The surface this nanobody covers is a helical face of tubulin-specific chaperone A from the fungal group leotiomyceta, where charged and polar side chains are interspersed with leucines and alanines.

Target sequence, which may be one domain of the protein: MAPSTPLSIATGAVQRLVKEEASYQREKKDQEQRLDKLSKETSDDENREYMLNQERKALEETEKLLPQLKQKINEAVAKLERLLVSLAFCIC

Starting nanobody (VHH, 121 residues): QVQLVESGGGLVQAGGSLRLSCAASGFSISDGDMYWYRQAPGKEREWVAAIYYITGRIRYADSVKGRFTISRDNAKNTVYLQMNSLKPEDTAVYYCNVDAPDDDGPLVSYWGQGTQVTVSA

The predicted pose of the binder on its target:
Amino acid sequence: MAPSTPLSIATGAVQRLVKEEASYQREKKDQEQRLDKLSKETSDDENREYMLNQERKALEETEKLLPQLKQKINEAVAKLERLLVSLAFCIC
Amino acid sequence: QVQLVESGGGLVQAGGSLRLSCAASGFSISDGDMYWYRQAPGKEREWVAAIYYITGRIRYADSVKGRFTISRDNAKNTVYLQMNSLKPEDTAVYYCNVDAPDDDGPLVSYWGQGTQVTVSA
């Protein structure tokens, strides 16, 4: 079965989006760890409070992006599945 | 000839800057995902920066955020890494990686051979 341009494009889109999602999942874990460390400090340093607020905002932004990226992945997978069904019908 | 070739590495004092270049031949980077990795002696290779084609987003490892900038020049078929405020812990071999379609085919992952960056105290 020779790959076609539409199949290769659709496969590549899924691969690329999944790799990008993994990057955000890693960022989320790192943000949670830094936030946990900052929340456990006993310092009254105003710099600590600033860093806590910045880290919370960053985590919220990451959490908002993940569902959007998962939706893009779902759409890309649906396109790939439609193409595979179309090709299987032609081969059979 | 299909290859990626990194250049621009060298020895620099802490606080200095370097600009790495990664020139591609035999394929186009224009619709590729682009990455920089680095490997210090005795350590595992770690991711540094990325440009993602589908979303257009640019990402950095925490250890380099605010100091490093990844970019590309499609006309020159080249990926760049601008490294500012360098620290001794940035000492490593830096690798360019591009995932790009190979003429209507699937994604192919291309790697350079690396360029040494040494940051002295």
């Amino acid at each position: 079965m020779a790959p076609s341009t539409p199949l290769s494009i659709a496969t590549g889109a899924v691969q690329r989006l999944v790799k990008e999602e993994a990057s955000y999942q890693r960022e989320k874990k790192d943000q949670e760890q830094r936030l946990d460390k900052l929340s456990k400090e006993t310092s009254d340093d105003e710099n600590r409070e600033y860093m806590l607020n910045q880290e919370r905002k960053a985590l919220e932004e990451t959490e908002k992006l993940l569902p959007q990226l998962k939706q893009k992945i779902n759409e890309a997978v649906a396109k790939l599945e439609r193409l595979l069904v179309s090709l299987a019908f032609c081969i059979c | 000839q299909v290859q990626l070739v990194e250049s621009g590495g060298g020895l620099v004092q802490a606080g200095g800057s370097l600009r790495l270049s990664c020139a591609a031949s035999g394929f186009s980077i224009s619709d590729g995902d682009m990455y920089w990795y680095r490997q210090a002696p005795g350590k595992e290779r770690e991711w540094v920066a990325a440009i993602y084609y589908i979303t257009g987003r640019i990402r950095y490892a925490d250890s380099v955020k605010g100091r490093f900038t990844i970019s590309r020049d499609n006309a020159k078929n080249t990926v760049y890494l601008q490294m500012n405020s360098l620290k001794p812990e940035d000492t490593a071999v830096y690798y360019c990686n591009v995932d790009a379609p190979d003429d209507d085919g699937p994604l192919v992952s291309y790697w350079g051979q690396g360029t040494q960056v040494t940051v002295s105290a």

Every structure and outcome here is computed rather than measured, with each effect judged by comparing predicted interfaces. Numbering runs sequentially along each chain and follows no antibody scheme. Each mutant is made from, and compared with, the parent sequence, meaning the best design so far.

At the start, all three binding loops (CDR1, CDR2 and CDR3) meet target R16, and CDR1 and CDR3 also touch target K19. CDR2 extends over target E20, S23 and Y24, while the framework reaches target E27 and R34.

## I54→V

Problem: Is I54→V predicted to reduce binding to the target?

Solution: Yes, sharply. In the parent sequence, CDR2 residue I54 rests against target R16 and L17. Valine keeps the branched shape but is one carbon smaller, so it may fill this spot less well. The mutant cannot be placed on the target with confidence, which leaves its own contacts unknown, and I54 stays.

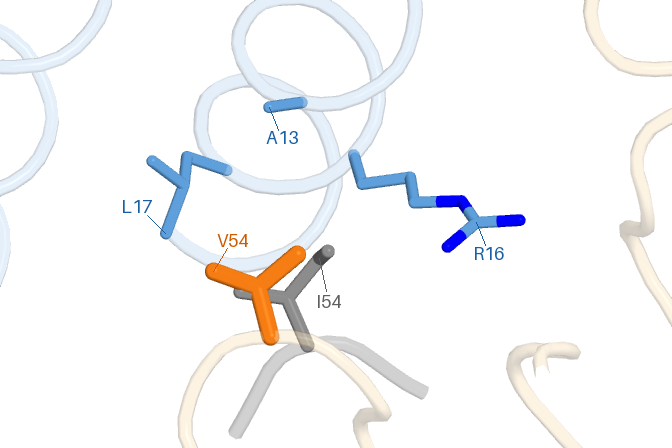
I54→V, with the old side chain in gray, the new one in orange, and target A13, R16 and L17 in blue. In every panel, a dashed line is a polar contact in that particular model; the text goes by what most predictions agree on, which may be fewer bonds.

## T55→L

Problem: Assume T55→L is introduced. Is binding predicted to drop?

Solution: Yes, it is predicted to drop steeply. T55 in CDR2 lies against target E20 and hydrogen-bonds to it. Leucine is bulkier and has no hydroxyl to offer the carboxylate, so it probably spoils a close polar fit. No dependable binding geometry emerges, and the threonine is kept.

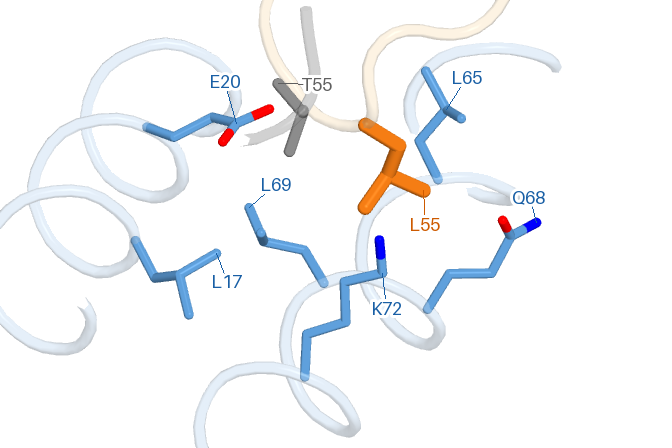
T55→L among target L17, E20, L65, Q68, L69 and K72.

## Y53→R

Problem: Is Y53→R harmful or helpful to predicted binding?

Solution: Very harmful, apparently. Y53 in CDR2 leans on target R16, and aromatic rings make good partners for arginine. The substitution removes the ring and brings a positive charge near another, either of which could explain why the mutant finds no convincing position. It is discarded.

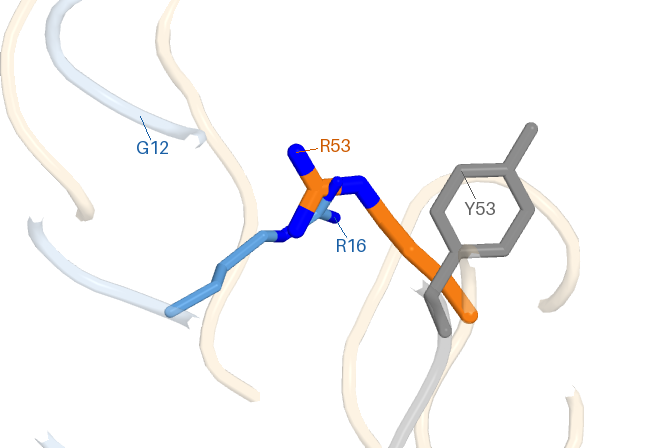
Y53→R near target G12 and R16, with the mutant laid onto the parent's pose.

## T55→N

Problem: Should T55→N go into the affinity-maturation round?

Solution: No; it seems to undermine modelled binding severely, and the complex becomes uncertain. Asparagine could in principle hydrogen-bond to target E20 as T55 does, yet it fails just as leucine does. Polarity alone therefore seems insufficient, and the site probably needs threonine's compact shape and precisely placed hydroxyl.

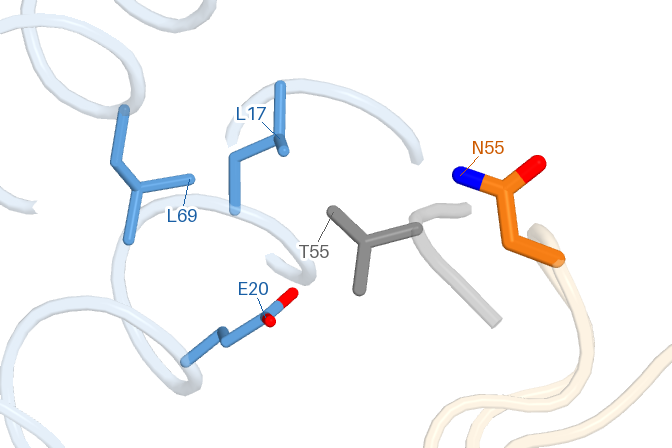
T55→N superimposed on the parent's pose, beside target L17, E20 and L69.

## G105→Y

Problem: Is the G105→Y mutant predicted to hold the target more tightly?

Solution: Seemingly not; its grip stays similar. This CDR3 position only grazes target S8, whether it carries glycine or a large ring. Nearby, binder P106 gains contact with target T11 while binder L107 loses contact with target G12, changes that may offset each other. The parent sequence keeps G105.

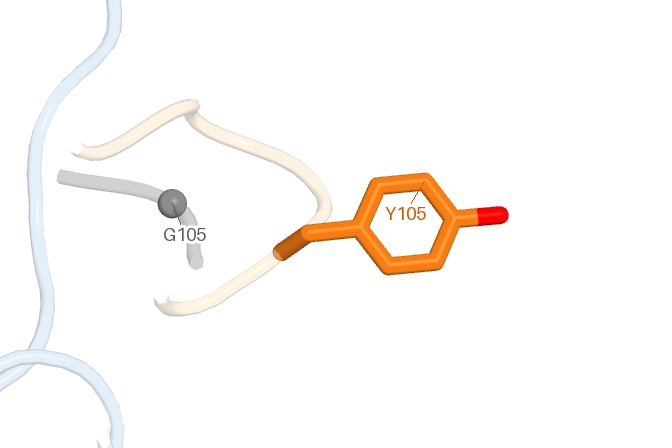
G105→Y, with the parent laid onto the mutant's pose and no target residue close enough to draw.

## L107→I

Problem: Is predicted complex formation favoured or disfavoured by L107→I?

Solution: Neither; it is essentially unaffected. Both isomers sit against target G12 and R16, so either hydrophobic shape seems to serve at this CDR3 position. Target R16 does lose its salt bridge to binder D33 and its packing with binder Y53, at no evident net cost. The substitution is not carried forward.

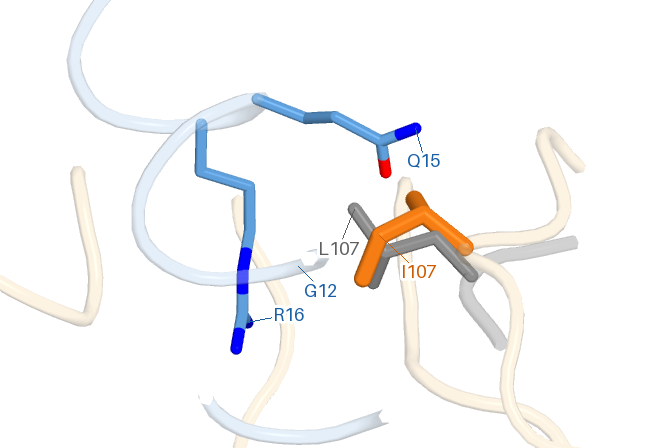
L107→I beside target G12, Q15 and R16.

## Y35→S

Problem: Does Y35→S reduce computed binding to the target?

Solution: Yes, it reduces it greatly. Y35 in CDR1 lies against target K19, whose long aliphatic stem suits an aromatic neighbour. Serine retains a hydroxyl but lacks the ring, which may support both that contact and the surrounding loops. The mutant has no reliable placement and is dropped.

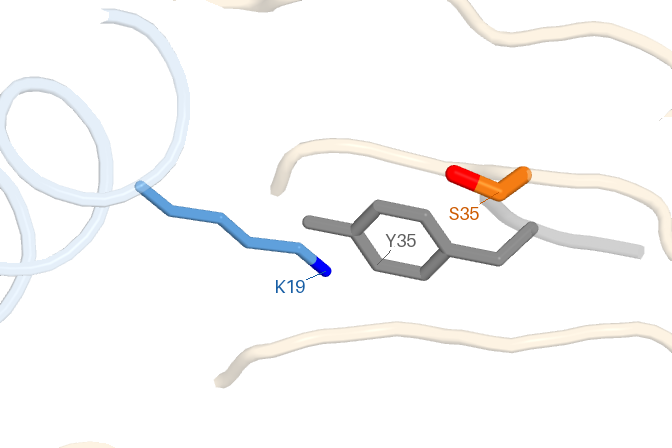
Y35→S next to target K19.

## Y52→D

Problem: Suppose Y52→D is made. Is binding expected to fall?

Solution: Yes, it is expected to fall a long way. Y52 in CDR2 presses against target E20 and hydrogen-bonds to target S23. Aspartate is probably too short to do both jobs, and it would put a negative charge near the glutamate. With no trustworthy complex to inspect, these causes cannot be separated. Y52 remains.

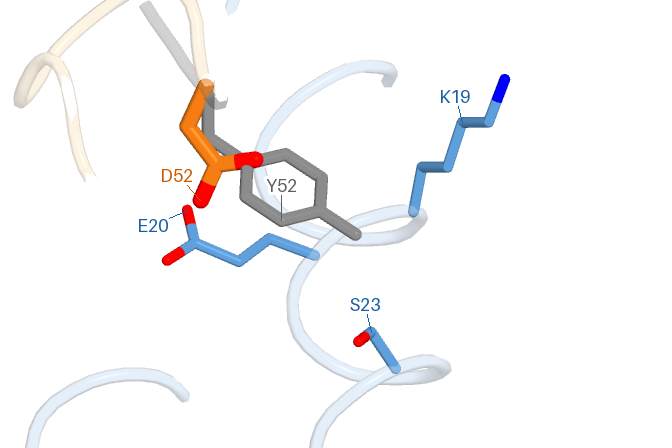
Y52→D overlaid on the parent's pose, with target K19, E20 and S23.

## D99→K

Problem: Does the prediction make D99→K harmful or helpful?

Solution: Harmful, apparently, and by a wide margin. D99 in CDR3 forms a salt bridge with target K19. Lysine cannot maintain that pairing and may add repulsion to the loss. How the mutant would sit on the target is unresolved, and the aspartate is retained.

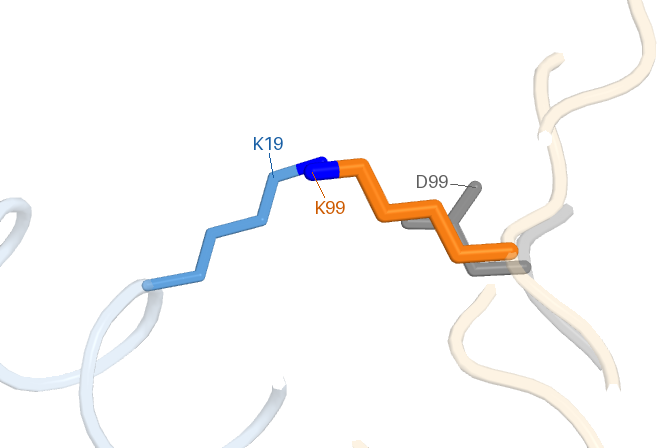
D99→K near target K19, with the mutant set onto the parent's pose.

## D31→L

Problem: Does D31→L belong in the affinity-maturation round?

Solution: It is optional; predicted binding seems unaffected. D31 in CDR1 hydrogen-bonds to target R16 through its backbone, and leucine preserves that bond. A main-chain contact can survive a complete change of side-chain chemistry, which likely explains the tolerance. The parent sequence is unchanged.

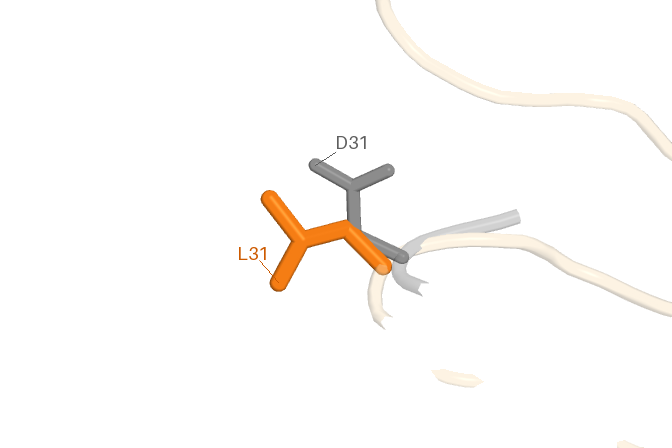
D31→L, with no target residue near enough to be shown.

## D99→T

Problem: Does the D99→T mutant hold on to the target more tightly?

Solution: Seemingly not; its modelled grip loosens drastically, and no clear bound arrangement remains. Neutral threonine gives up the salt bridge to target K19 without introducing a like charge. Since both it and lysine fare badly, losing the acid appears sufficient to do the damage. D99 stays.

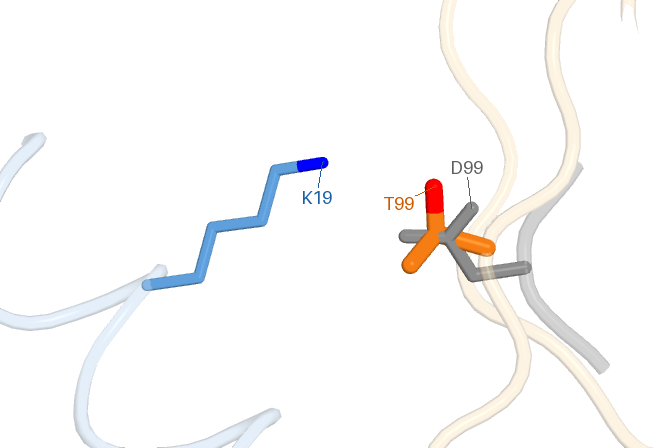
D99→T placed on the parent's pose, beside target K19.

## Y35→D

Problem: Is complex formation favoured or disfavoured by Y35→D?

Solution: Strongly disfavoured, in the prediction. An acid might look like a natural partner for target K19, which Y35 touches, but the mutant yields no credible complex and is set aside. Together with the serine result, this suggests that a short polar side chain cannot replace the ring's bulk, even with a complementary charge.

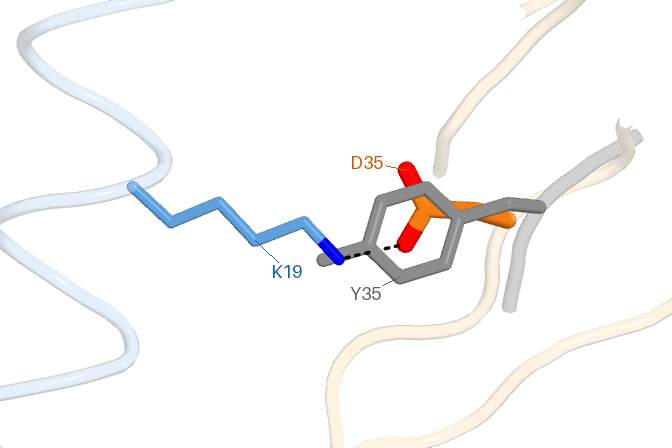
Y35→D alongside target K19.

## A100→S

Problem: Is A100→S expected to reduce binding?

Solution: Yes, heavily. A100 in CDR3 only brushes target R16, and the mutant's position is too uncertain to read, so the contacts do not explain the loss. An added hydroxyl might disturb the loop next to binder D99. Alanine is kept.

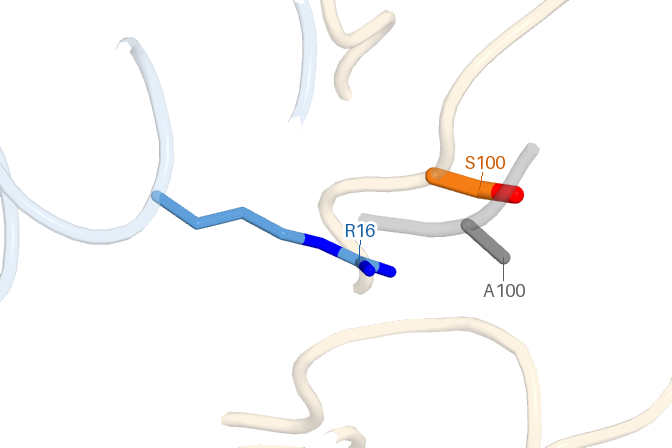
A100→S near target R16, with the mutant aligned to the parent's pose.

## R57→H

Problem: Assume R57→H is introduced. Is binding predicted to drop?

Solution: No, it is predicted to rise. R57 in CDR2 rests on target L65, whereas H57 hydrogen-bonds to target E20 and Y24. Histidine's ring nitrogens can donate or accept hydrogen bonds, and its shorter reach seems to match these polar partners. Framework residue D62 also gains packing against target R34. This mutant becomes the parent sequence.

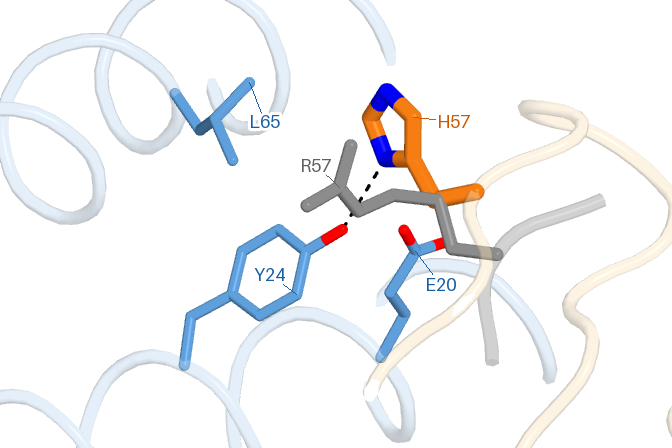
R57→H with target E20, Y24 and L65.

## P101→E

Problem: Is P101→E harmful or helpful to modelled binding?

Solution: Very harmful, apparently. P101 in CDR3 makes glancing contact with target R16, and glutamate skims target S4, S8, G12 and R16 without forming a salt bridge. Elsewhere, binder D99 and L107 gain packing against target K19 and Q15, respectively, while binder Y35, D62 and L107 lose theirs against target K19, R34 and G12. Proline's rigidity may hold the loop in a useful shape, and it stays.

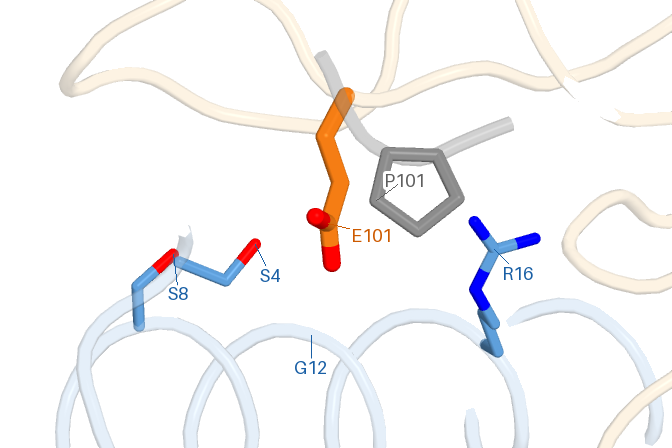
P101→E near target S4, S8, G12 and R16, with the parent laid onto the mutant's pose.

## M34→L

Problem: Should M34→L go into the affinity-maturation round?

Solution: That is optional; computed binding seems unchanged. Neither methionine nor leucine makes lasting contact with the target from this CDR1 position. The two are hydrophobic and similar in size, so the nanobody probably accommodates either. The parent sequence keeps M34.

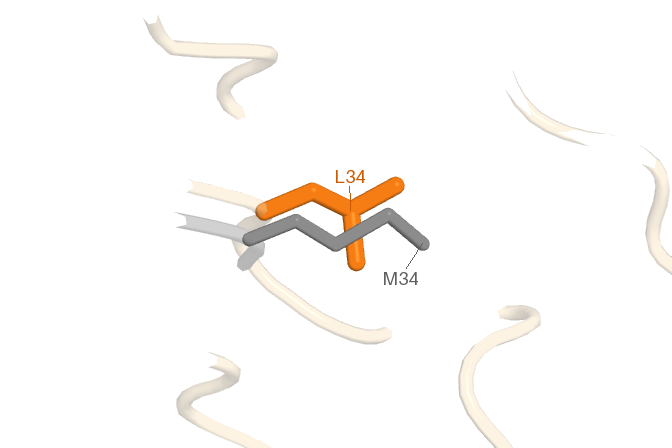
M34→L, with no target residue within drawing range.

## G32→N

Problem: Does the G32→N mutant grip the target more tightly?

Solution: Seemingly not; its predicted grip loosens. G32 in CDR1 scarcely meets target R16, and asparagine adds a hydrogen bond to it. However, that arginine loses its bond to the backbone of binder D31, its salt bridge with D33 and its packing with Y53. The new bond seems to displace a better arrangement, and added contacts from binder V2 to target M1 and binder L107 to target Q15 do not compensate. Glycine is retained.

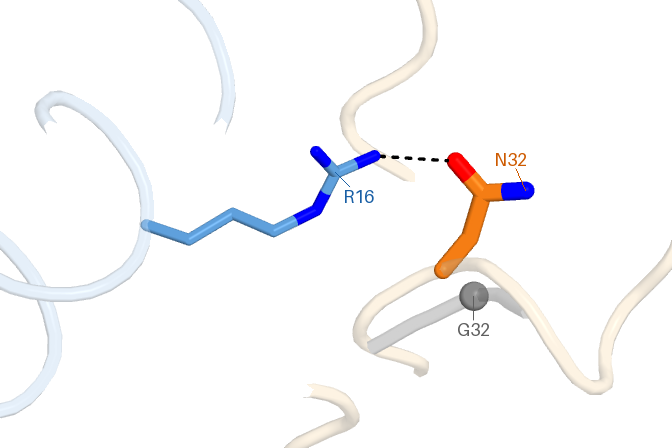
G32→N beside target R16.

## P106→I

Problem: Is complex formation favoured or disfavoured by P106→I?

Solution: Favoured, according to the prediction. Both proline and isoleucine merely graze target S8, so the direct contact does not explain the gain. Farther away, binder H57 now packs against target L65 and binder D62 hydrogen-bonds to target Q31, while binder D33, Y35 and L107 lose packing against target R16, K19 and G12, respectively. Replacing this CDR3 proline may let the whole nanobody settle differently. The substitution is carried forward.

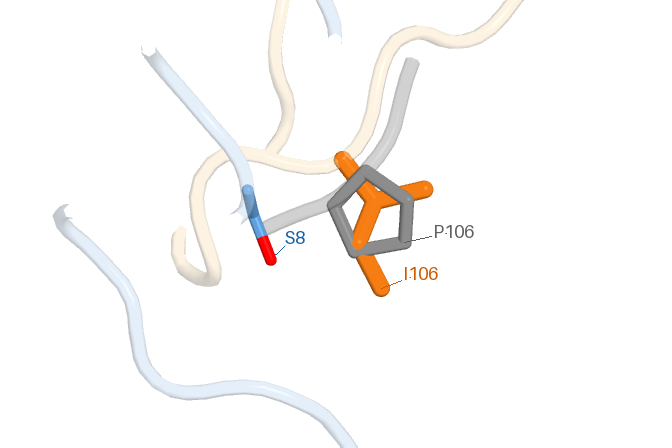
P106→I next to target S8.

## The resulting design

The best design overall carries R57→H + P106→I, and its predicted binding is far better than that of the starting nanobody, with a confidently modelled interface.

Final sequence: QVQLVESGGGLVQAGGSLRLSCAASGFSISDGDMYWYRQAPGKEREWVAAIYYITGHIRYADSVKGRFTISRDNAKNTVYLQMNSLKPEDTAVYYCNVDAPDDDGILVSYWGQGTQVTVSA

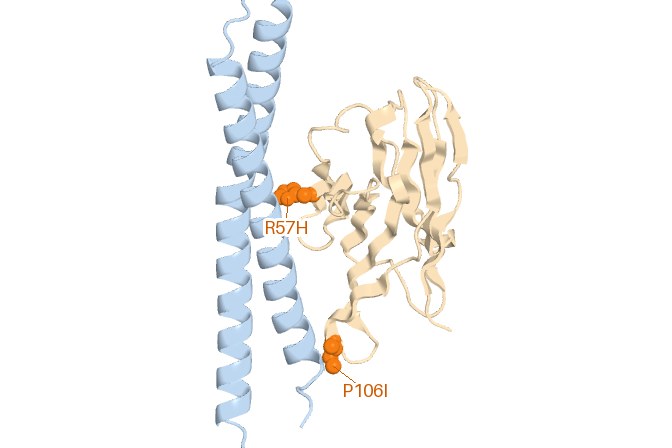
The whole final complex, with the target in pale blue, the binder in pale orange, and the side chains of R57→H + P106→I as orange spheres.

## What this target wants from a binder

The predictions favour a closely fitted CDR2. That means tyrosine at 52 for target E20 and S23, a ring at 53 against target R16, and isoleucine at 54 over target A13, R16 and L17. Threonine at 55 and histidine at 57 both hydrogen-bond to target E20, and the histidine also reaches target Y24 and L65.

Outside that loop, they favour an acid at binder position 99 to pair with target K19, and tyrosine over short polar residues at 35. Because the final design loses Y35's packing against that lysine, the ring's value may lie partly within the nanobody. Binder D33, R59, D62 and K65 form salt bridges with target R16, E27, R34 and E61, respectively, although no mutant tests these positions directly.

Isoleucine is preferred to proline at binder position 106, while 31, 34, 105 and 107 tolerate the substitutions tried. The predictions argue against shrinking the binder's side chains at 35, 52 and 54, replacing T55 or D99, or bringing like charges together. They also favour keeping binder G32, A100 and P101, where light contact with the target does not make a residue safe to change.